# Fitting a minibinder to a GNAT acetyltransferase

A surface that mixes greasy side chains with exposed backbone poses a double problem: a binder must cover the hydrophobic groups while leaving the polar ones with hydrogen-bond partners. This site on a bacterial acetyltransferase of the GNAT family, built from loops and neighboring helices, posed that problem to a 90-residue minibinder. All structures and outcomes here were computed, and none was measured.

Target sequence: MRQIEIVQAGIESLEMLMEWRMEVLRHVFVLPEDASIEELERANLRYYRQQIPQGGHVACFARVDGETVGCGGVCIYEEMPSPDNPNGRCAYLMNIYCREPYRHQGIGRVIVRWLVGQALDRGIKKIYLETTDSGRSLYKSVGFQEMKDMMHIVY

Starting binder: MSEEERKREKLLAYGERVLEHLIENWARGYKDDPLLRRLAREALERAVDKVMADPPDNLYLAVYRYFKNFFMAALERFKRLKEEEEERRR

The two are predicted to dock like this:
């Protein structure tokens, strides 16, 4: 059984956080090597610098045999308090990723469970994410359920 | 070949990679279905044409955004057509 270690990444790891964030973006959007995403890079740098120190983002890396093979993040923010969410705090998982040689070995599940644990430790019980069909079974295995009553506008 | 034709070819080549990713992420069970493939290809060409007609600052990201939106609509239509076919065979 392989040992999967999850390590929290704070602002001291900003350079590595940015490298992995850009890798995820290039993968998700299938970007060619010569494609420029400088505006997104600057926006993500500002996001990390602003959010991590004030507790608005918790990031992690997954390591196997001392090698970093995956990452994850949870965005923490507020909505209006209600009986369904009395403290108004929300956790939105993003940046869940594992490099191809290490996929389908349970690493993604360990990352997601760790991030959910970080939200729960902070008293946040409204936890959600966006997924593709291919990712759905992983998140269901952690306890996520479909959120059917949401709508968006497409421009 | 002209610069415009070269640009269009690059965007289509990128879009074909995105097509395979979108099918894997959203329609894996139908990946070899010729109707889905045709509708997805039409969605890609429509997205590239839209970007070529009014090019934004980042061409690849614009193609991705338009294509994903058109692809998801095409996928919904495809699934409806498959359900209608199954009902007629009952």
């Amino acid at each position: 059984m392989r040992q999967i270690e999850i390590v929290q990444a704070g602002i001291e790891s900003l350079e590595m956080l940015m490298e992995w964030r850009m890798e995820v973006l290039r993968h998700v959007f299938v970007l060619p090597e010569d494609a420029s995403i400088e505006e997104l890079e600057r926006a993500n740098l500002r996001y990390y610098r602003q959010q991590i120190p004030q507790g608005g983002h918790v990031a992690c890396f997954a390591r196997v045999d001392g090698e970093t093979v995956g990452c994850g993040g949870v965005c923490i923010y507020e909505e209006m308090p209600s009986p369904d969410n009395p403290n108004g705090r929300c956790a939105y998982l993003m940046n869940i990723y594992c490099r191809e040689p290490y996929r389908h070995q349970g690493i993604g599940r360990v990352i997601v469970r760790w991030l959910v644990g970080q939200a729960l430790d902070r008293g946040i019980k409204k936890i959600y994410l966006e997924t593709t069909d291919s990712g759905r079974s992983l998140y269901k295995s952690v306890g996520f359920q479909e959120m059917k009553d949401m709508m968006h506008i497409v421009y | 070949m002209s610069e415009e034709e070269r640009k269009r070819e690059k965007l289509l080549a990128y879009g074909e990679r995105v097509l395979e990713h979108l099918i894997e992420n959203w329609a894996r069970g139908y990946k070899d279905d010729p109707l889905l493939r045709r509708l997805a290809r039409e969605a890609l060409e429509r997205a590239v044409d839209k970007v070529m007609a009014d090019p934004p600052d980042n061409l690849y990201l614009a193609v991705y955004r338009y294509f994903k939106n058109f692809f998801m609509a095409a996928l919904e239509r495809f699934k409806r057509l498959k359900e209608e076919e199954e009902e007629r065979r009952r």

Every mutation was in the binder. Each trial modified the running best, initially the starting design, and only improvements were carried forward.

## 1. p.Lys10Arg + p.Leu61Ala

Lys10, in binder helix 1, formed a salt bridge with target Asp34, while Leu61, in helix 3, lay against target Phe29 and Leu31. Following these mutations, the target was predicted to be bound far worse. No reliable binding arrangement emerged. Arginine preserves charge whereas alanine removes hydrophobic bulk, making position 61 the likelier culprit, though neither change was isolated.

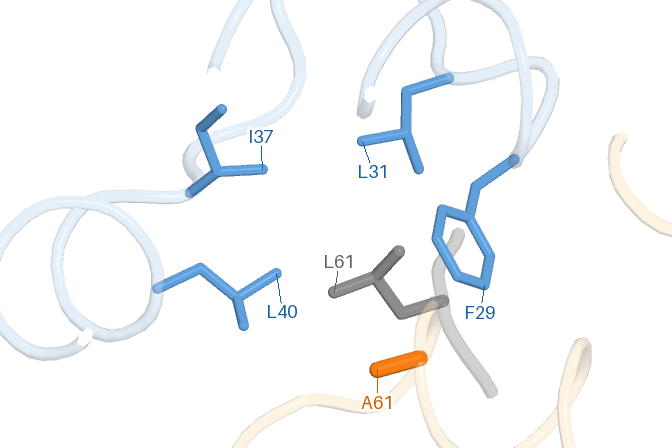
Binder p.Leu61Ala beside target Phe29, Leu31, Ile37 and Leu40, with the old side chain gray, the new one orange and target residues blue. Throughout, dashed lines are the polar contacts of just the one model drawn; some don't hold up in repeat predictions, and the text doesn't count them.

## 2. p.Arg65Lys

Arg65, in binder helix 3, hydrogen-bonded to the backbone of target Tyr155. With lysine in place, predicted binding rose, and this became the running best. Lys65 kept the positive charge but had no persistent target partner, so the contacts did not explain the gain.

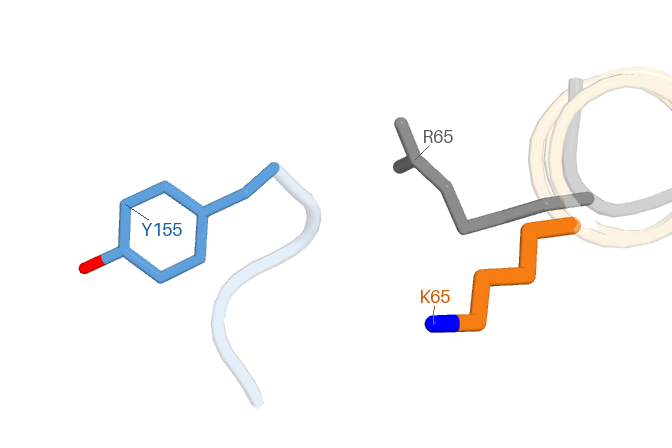
Binder p.Arg65Lys near target Tyr155.

## 3. p.Arg17Thr

In the running best, Arg17 of helix 1 rested on target Val30 and hydrogen-bonded to its backbone. With threonine present, the binder's hold was expected to loosen. Thr17 only grazed that valine, probably because its short, branched side chain lacked arginine's reach.

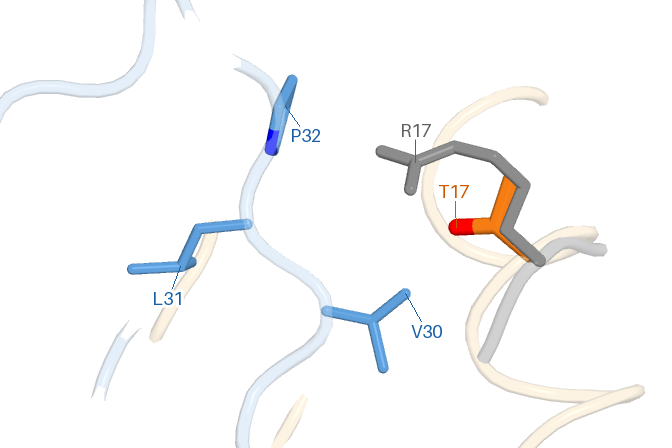
Binder p.Arg17Thr near target Val30, Leu31 and Pro32.

## 4. p.Tyr64Phe + p.Asn69Arg

On binder helix 3, Tyr64 touched target Phe29 and Asn69 touched target Val154. Following both mutations, the target was predicted to be bound better, and the pair was kept.

Phe64 retained the aromatic contact without a hydroxyl. Arg69 still met target Val154 and added a hydrogen bond to the backbone of target Tyr155, while binder Tyr14 gained contact with target Val30. A less polar ring, a longer reach, or both may have helped.

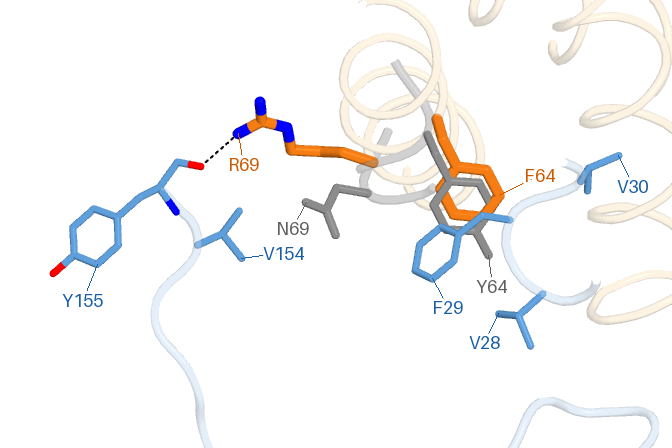
Binder p.Tyr64Phe + p.Asn69Arg with target Val28, Phe29, Val30, Val154 and Tyr155.

## 5. p.Arg89Gly

Arg89, at the end of binder helix 3, had no lasting contact with the target. With glycine in place, modelled binding stayed about level, and the mutation was not kept. Gly89 was equally uninvolved. Glycine often destabilizes helices, but presumably cost little so near the terminus.

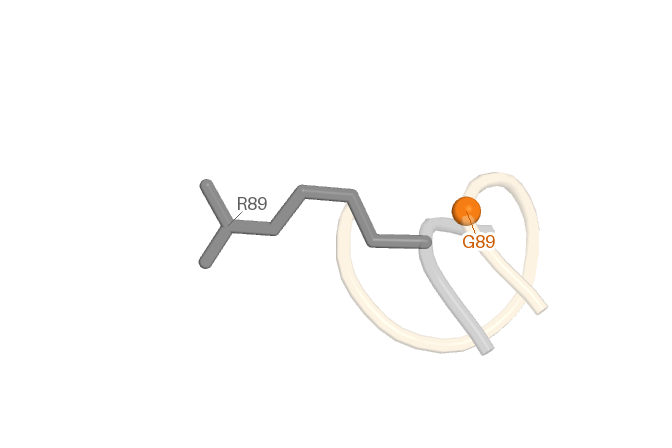
Binder p.Arg89Gly, with no target residue close enough to draw.

## 6. p.His21Asn + p.Tyr60Val

His21, in binder helix 1, touched target Val28 and Val30 and hydrogen-bonded to the former's backbone. Tyr60, in helix 3, covered target Pro32 and Ala35. With both mutations present, the computed hold loosened.

Asn21 kept only target Val30, and Val60 merely brushed target Leu31 and Pro32, although binder Leu61 gained target Ile37. Both replacements were smaller, so lost coverage at either position could have been responsible.

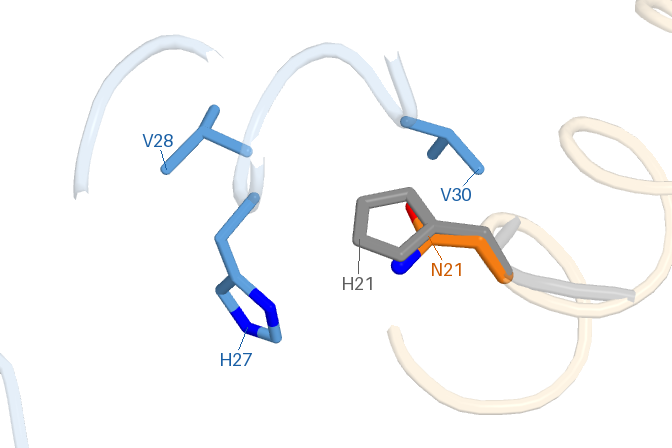
Binder p.His21Asn near target His27, Val28 and Val30.

## 7. p.Arg69Met

Binder Arg69 lay against target Val154 and hydrogen-bonded to the backbone of target Tyr155. Following the mutation, the target was predicted to be bound about as well as by the running best, which kept arginine. Met69 preserved the valine contact, while binder Lys65 took over the backbone bond. A positive charge at position 69 therefore seemed dispensable.

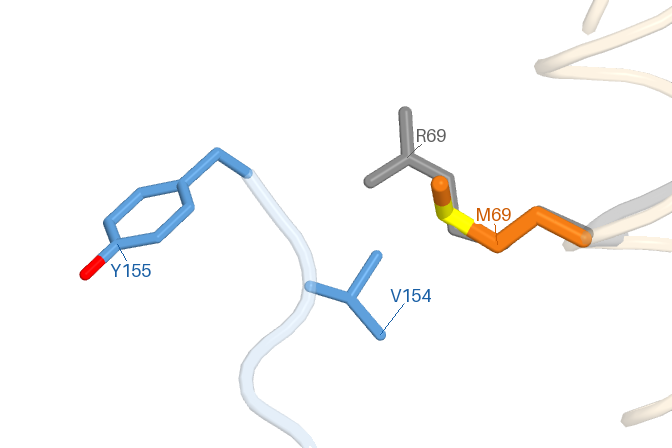
Binder p.Arg69Met beside target Val154 and Tyr155.

## 8. p.Arg28Met + p.Leu61Asn

Arg28, in a binder loop, skimmed target Ser134, and binder Leu61 sat against target Phe29. With these mutations in place, predicted binding fell sharply.

Met28 found no regular partner, and Asn61 only grazed target Leu31. Binder Asn58 also lost its hydrogen bond to the backbone of target Ser36, and binder Tyr60 lost target Ala35. A polar amide probably suited this hydrophobic patch poorly, though the loop mutation may have contributed.

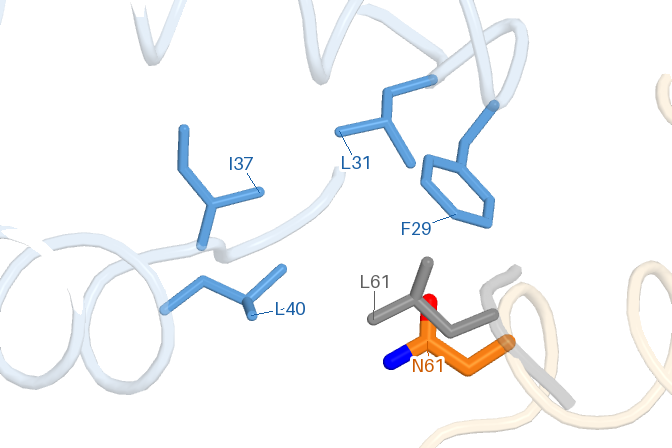
Binder p.Leu61Asn with target Phe29, Leu31, Ile37 and Leu40.

## 9. p.Arg28Pro + p.Tyr60Phe

Binder Arg28 made only glancing contact with target Ser134, whereas binder Tyr60 rested on target Pro32 and Ala35. With both replacements present, the hold was predicted to loosen. Pro28 did not engage the target, and Phe60 kept the ring's partners, so the contacts explained little. Proline may have strained the loop, or the tyrosine hydroxyl may have mattered.

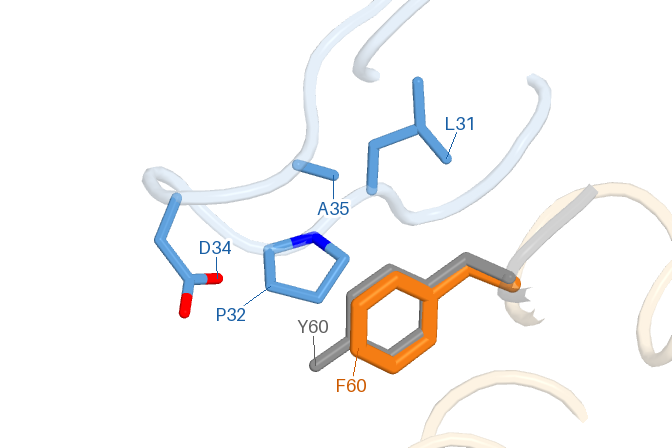
Binder p.Tyr60Phe near target Leu31, Pro32, Asp34 and Ala35.

## 10. p.His21Lys + p.Asn25Arg

Binder His21 touched target Val28 and Val30, bonding to the Val28 backbone. One turn along helix 1, Asn25 touched target Thr132, hydrogen-bonded to target Ser134, and made backbone-to-backbone bonds with target Asp133 and Ser134. Following these mutations, the target was predicted to be bound better, giving a new running best.

Lys21 kept only target Val30. Arg25 gave up the side-chain bond to serine but retained the other contacts, leaned on target Val28, and hydrogen-bonded to the backbones of target His27 and Val28. Arginine's long chain and donor-rich tip plausibly helped by bridging two target segments, but its contribution was not separated from lysine's.

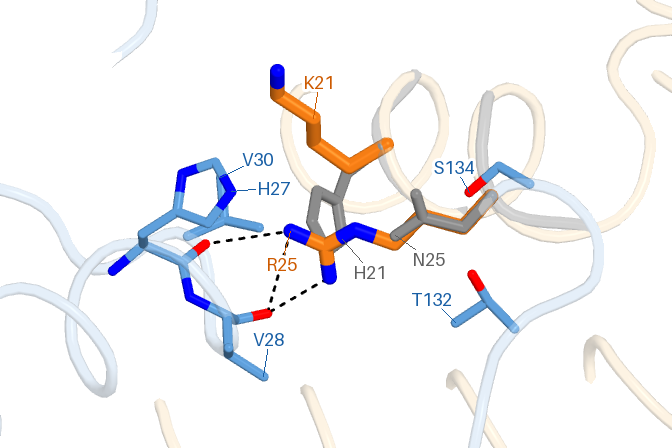
Binder p.His21Lys + p.Asn25Arg with target His27, Val28, Val30, Thr132 and Ser134.

## 11. p.Phe64Pro

Binder Phe64 pressed against target Phe29. With proline in place, computed binding fell steeply, and the binder could not be placed with confidence. Proline lacks both an aromatic ring and the backbone NH that a helix uses for hydrogen bonding, so it probably removed a contact and distorted helix 3 at once.

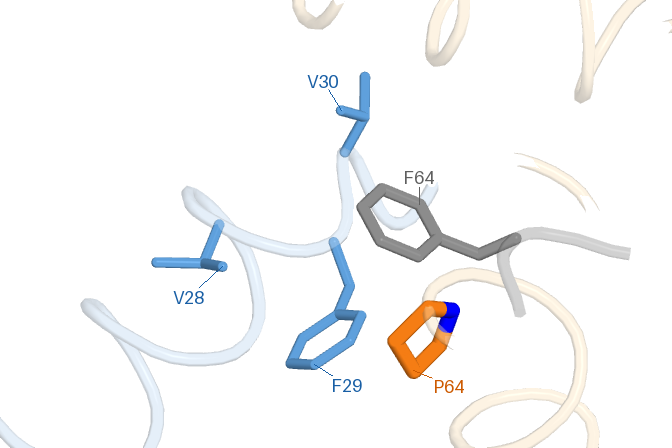
Binder p.Phe64Pro, laid onto the earlier design's pose, near target Val28, Phe29 and Val30.

## 12. p.Arg25Met + p.Leu61Phe

Binder Arg25 linked target His27 and Val28 to the segment around target Thr132, while binder Leu61 met target Phe29 and Leu31. With both mutations present, the hold was expected to loosen greatly.

Met25 kept only the Thr132 side of that bridge, although binder Lys21 gained hydrogen bonds to target His27. Phe61 added target Ile37 and Leu40 to its contacts, but binder Asn58 lost its bond to target Ser36. The broken bridge, a shift forced by the larger ring, or both may have outweighed the extra contacts.

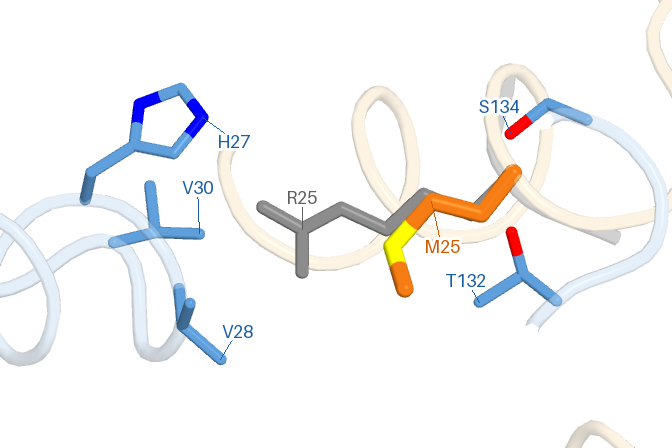
Binder p.Arg25Met with target His27, Val28, Val30, Thr132 and Ser134.

## 13. p.Lys65Arg + p.Arg69Asn

These mutations restored two starting residues. Binder Lys65 had just brushed target Tyr155, while binder Arg69 bonded to its backbone and touched target Val154. Following the reversions, the target was predicted to be bound worse.

Arg65 remained a marginal contact and Asn69 kept only the valine, although binder Trp26 gained target Thr131. Unlike in trial 7, neither position supplied the backbone bond, which may have contributed. Trial 2 had improved despite losing that bond, however, so arginine at 65 may itself have been unfavorable.

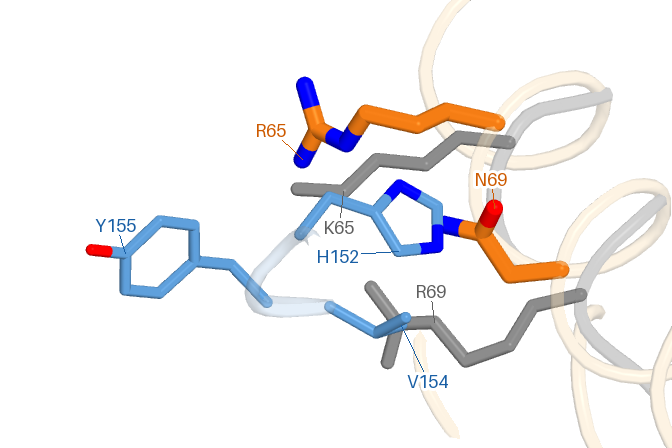
Binder p.Lys65Arg + p.Arg69Asn near target His152, Val154 and Tyr155.

## 14. p.Asn58Lys + p.Arg69Trp

Asn58, in a binder loop, hydrogen-bonded to the backbone of target Ser36, and binder Arg69 engaged target Val154 and Tyr155. With lysine and tryptophan in place, modelled binding dropped far below that of the running best. No dependable complex was available to inspect. Lysine may have fitted poorly where a short amide had bonded, or the rigid indole may have crowded the target.

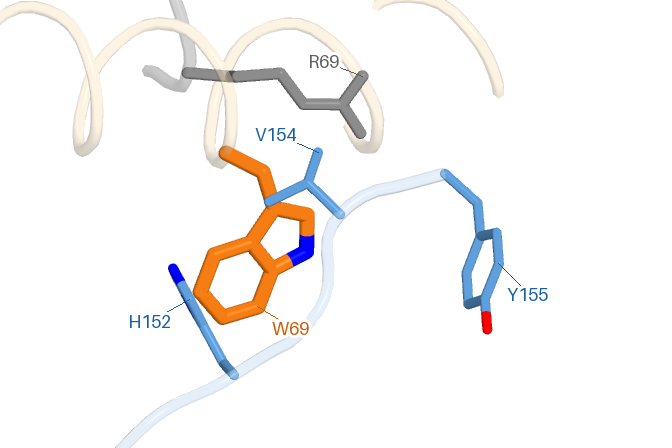
Binder p.Arg69Trp near target His152, Val154 and Tyr155.

## 15. p.Tyr14Met + p.Trp26Arg

On binder helix 1, Tyr14 hydrogen-bonded to the backbone of target Phe29 and covered target Val30 and Pro32. Binder Trp26 lay on target Thr132 and Asp133. With both mutations present, the predicted hold loosened severely, leaving no trustworthy arrangement. Losing two broad rings and a bonding hydroxyl probably removed important support, though the blame could not be divided.

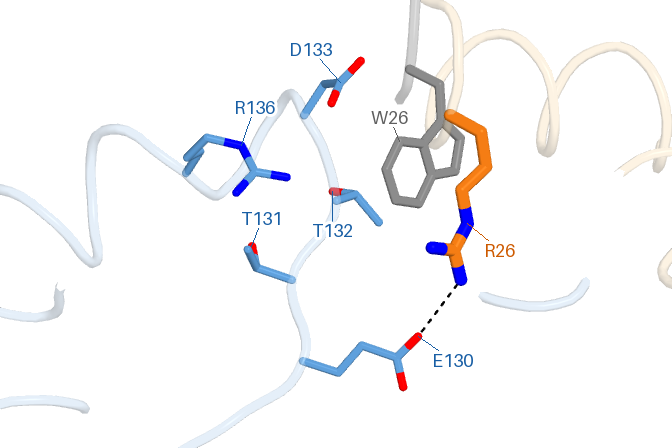
Binder p.Trp26Arg near target Glu130, Thr131, Thr132, Asp133 and Arg136.

## What the target favored

The overall best came from trial 10 and was predicted to bind far better than the start, with a confidently modelled interface. It carried p.His21Lys + p.Asn25Arg + p.Tyr64Phe + p.Arg65Lys + p.Asn69Arg.

Final binder: MSEEERKREKLLAYGERVLEKLIERWARGYKDDPLLRRLAREALERAVDKVMADPPDNLYLAVFKYFKRFFMAALERFKRLKEEEEERRR

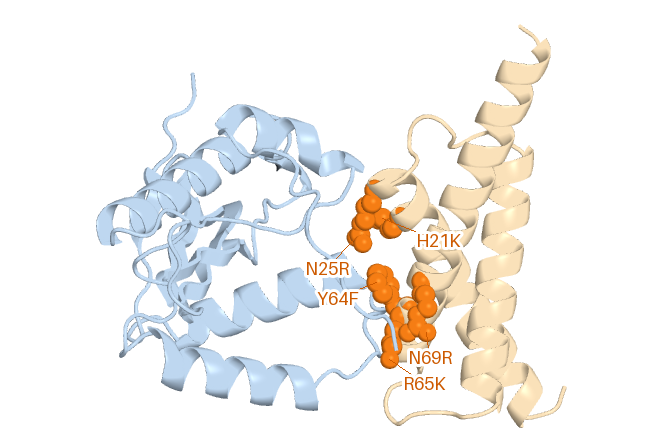
The final complex, with the target pale blue, the binder pale orange and side chains differing from the start as orange spheres.

The predictions favored hydrophobic cover for target Phe29 through Pro32, supplied by binder Tyr14, Val18, Tyr60, Leu61 and Phe64. Around it, they favored long side chains at binder positions 17 and 21, and hydrogen bonds to target backbone from Tyr14, Arg25 and Asn58. Binder Trp26 covered target Thr132 and Asp133, and binder Lys10 paired with target Asp34. Lysine was preferred to arginine at binder position 65, while 69 accepted a long, flexible arginine or methionine.

The predictions argued against proline at binder position 64 and a short threonine at 17. Less certainly, because the mutations came in pairs, they disfavored small, polar or bulky replacements for Leu61, proline at 28, lysine at 58, tryptophan at 69, and removal of the rings at 14, 26 and 60.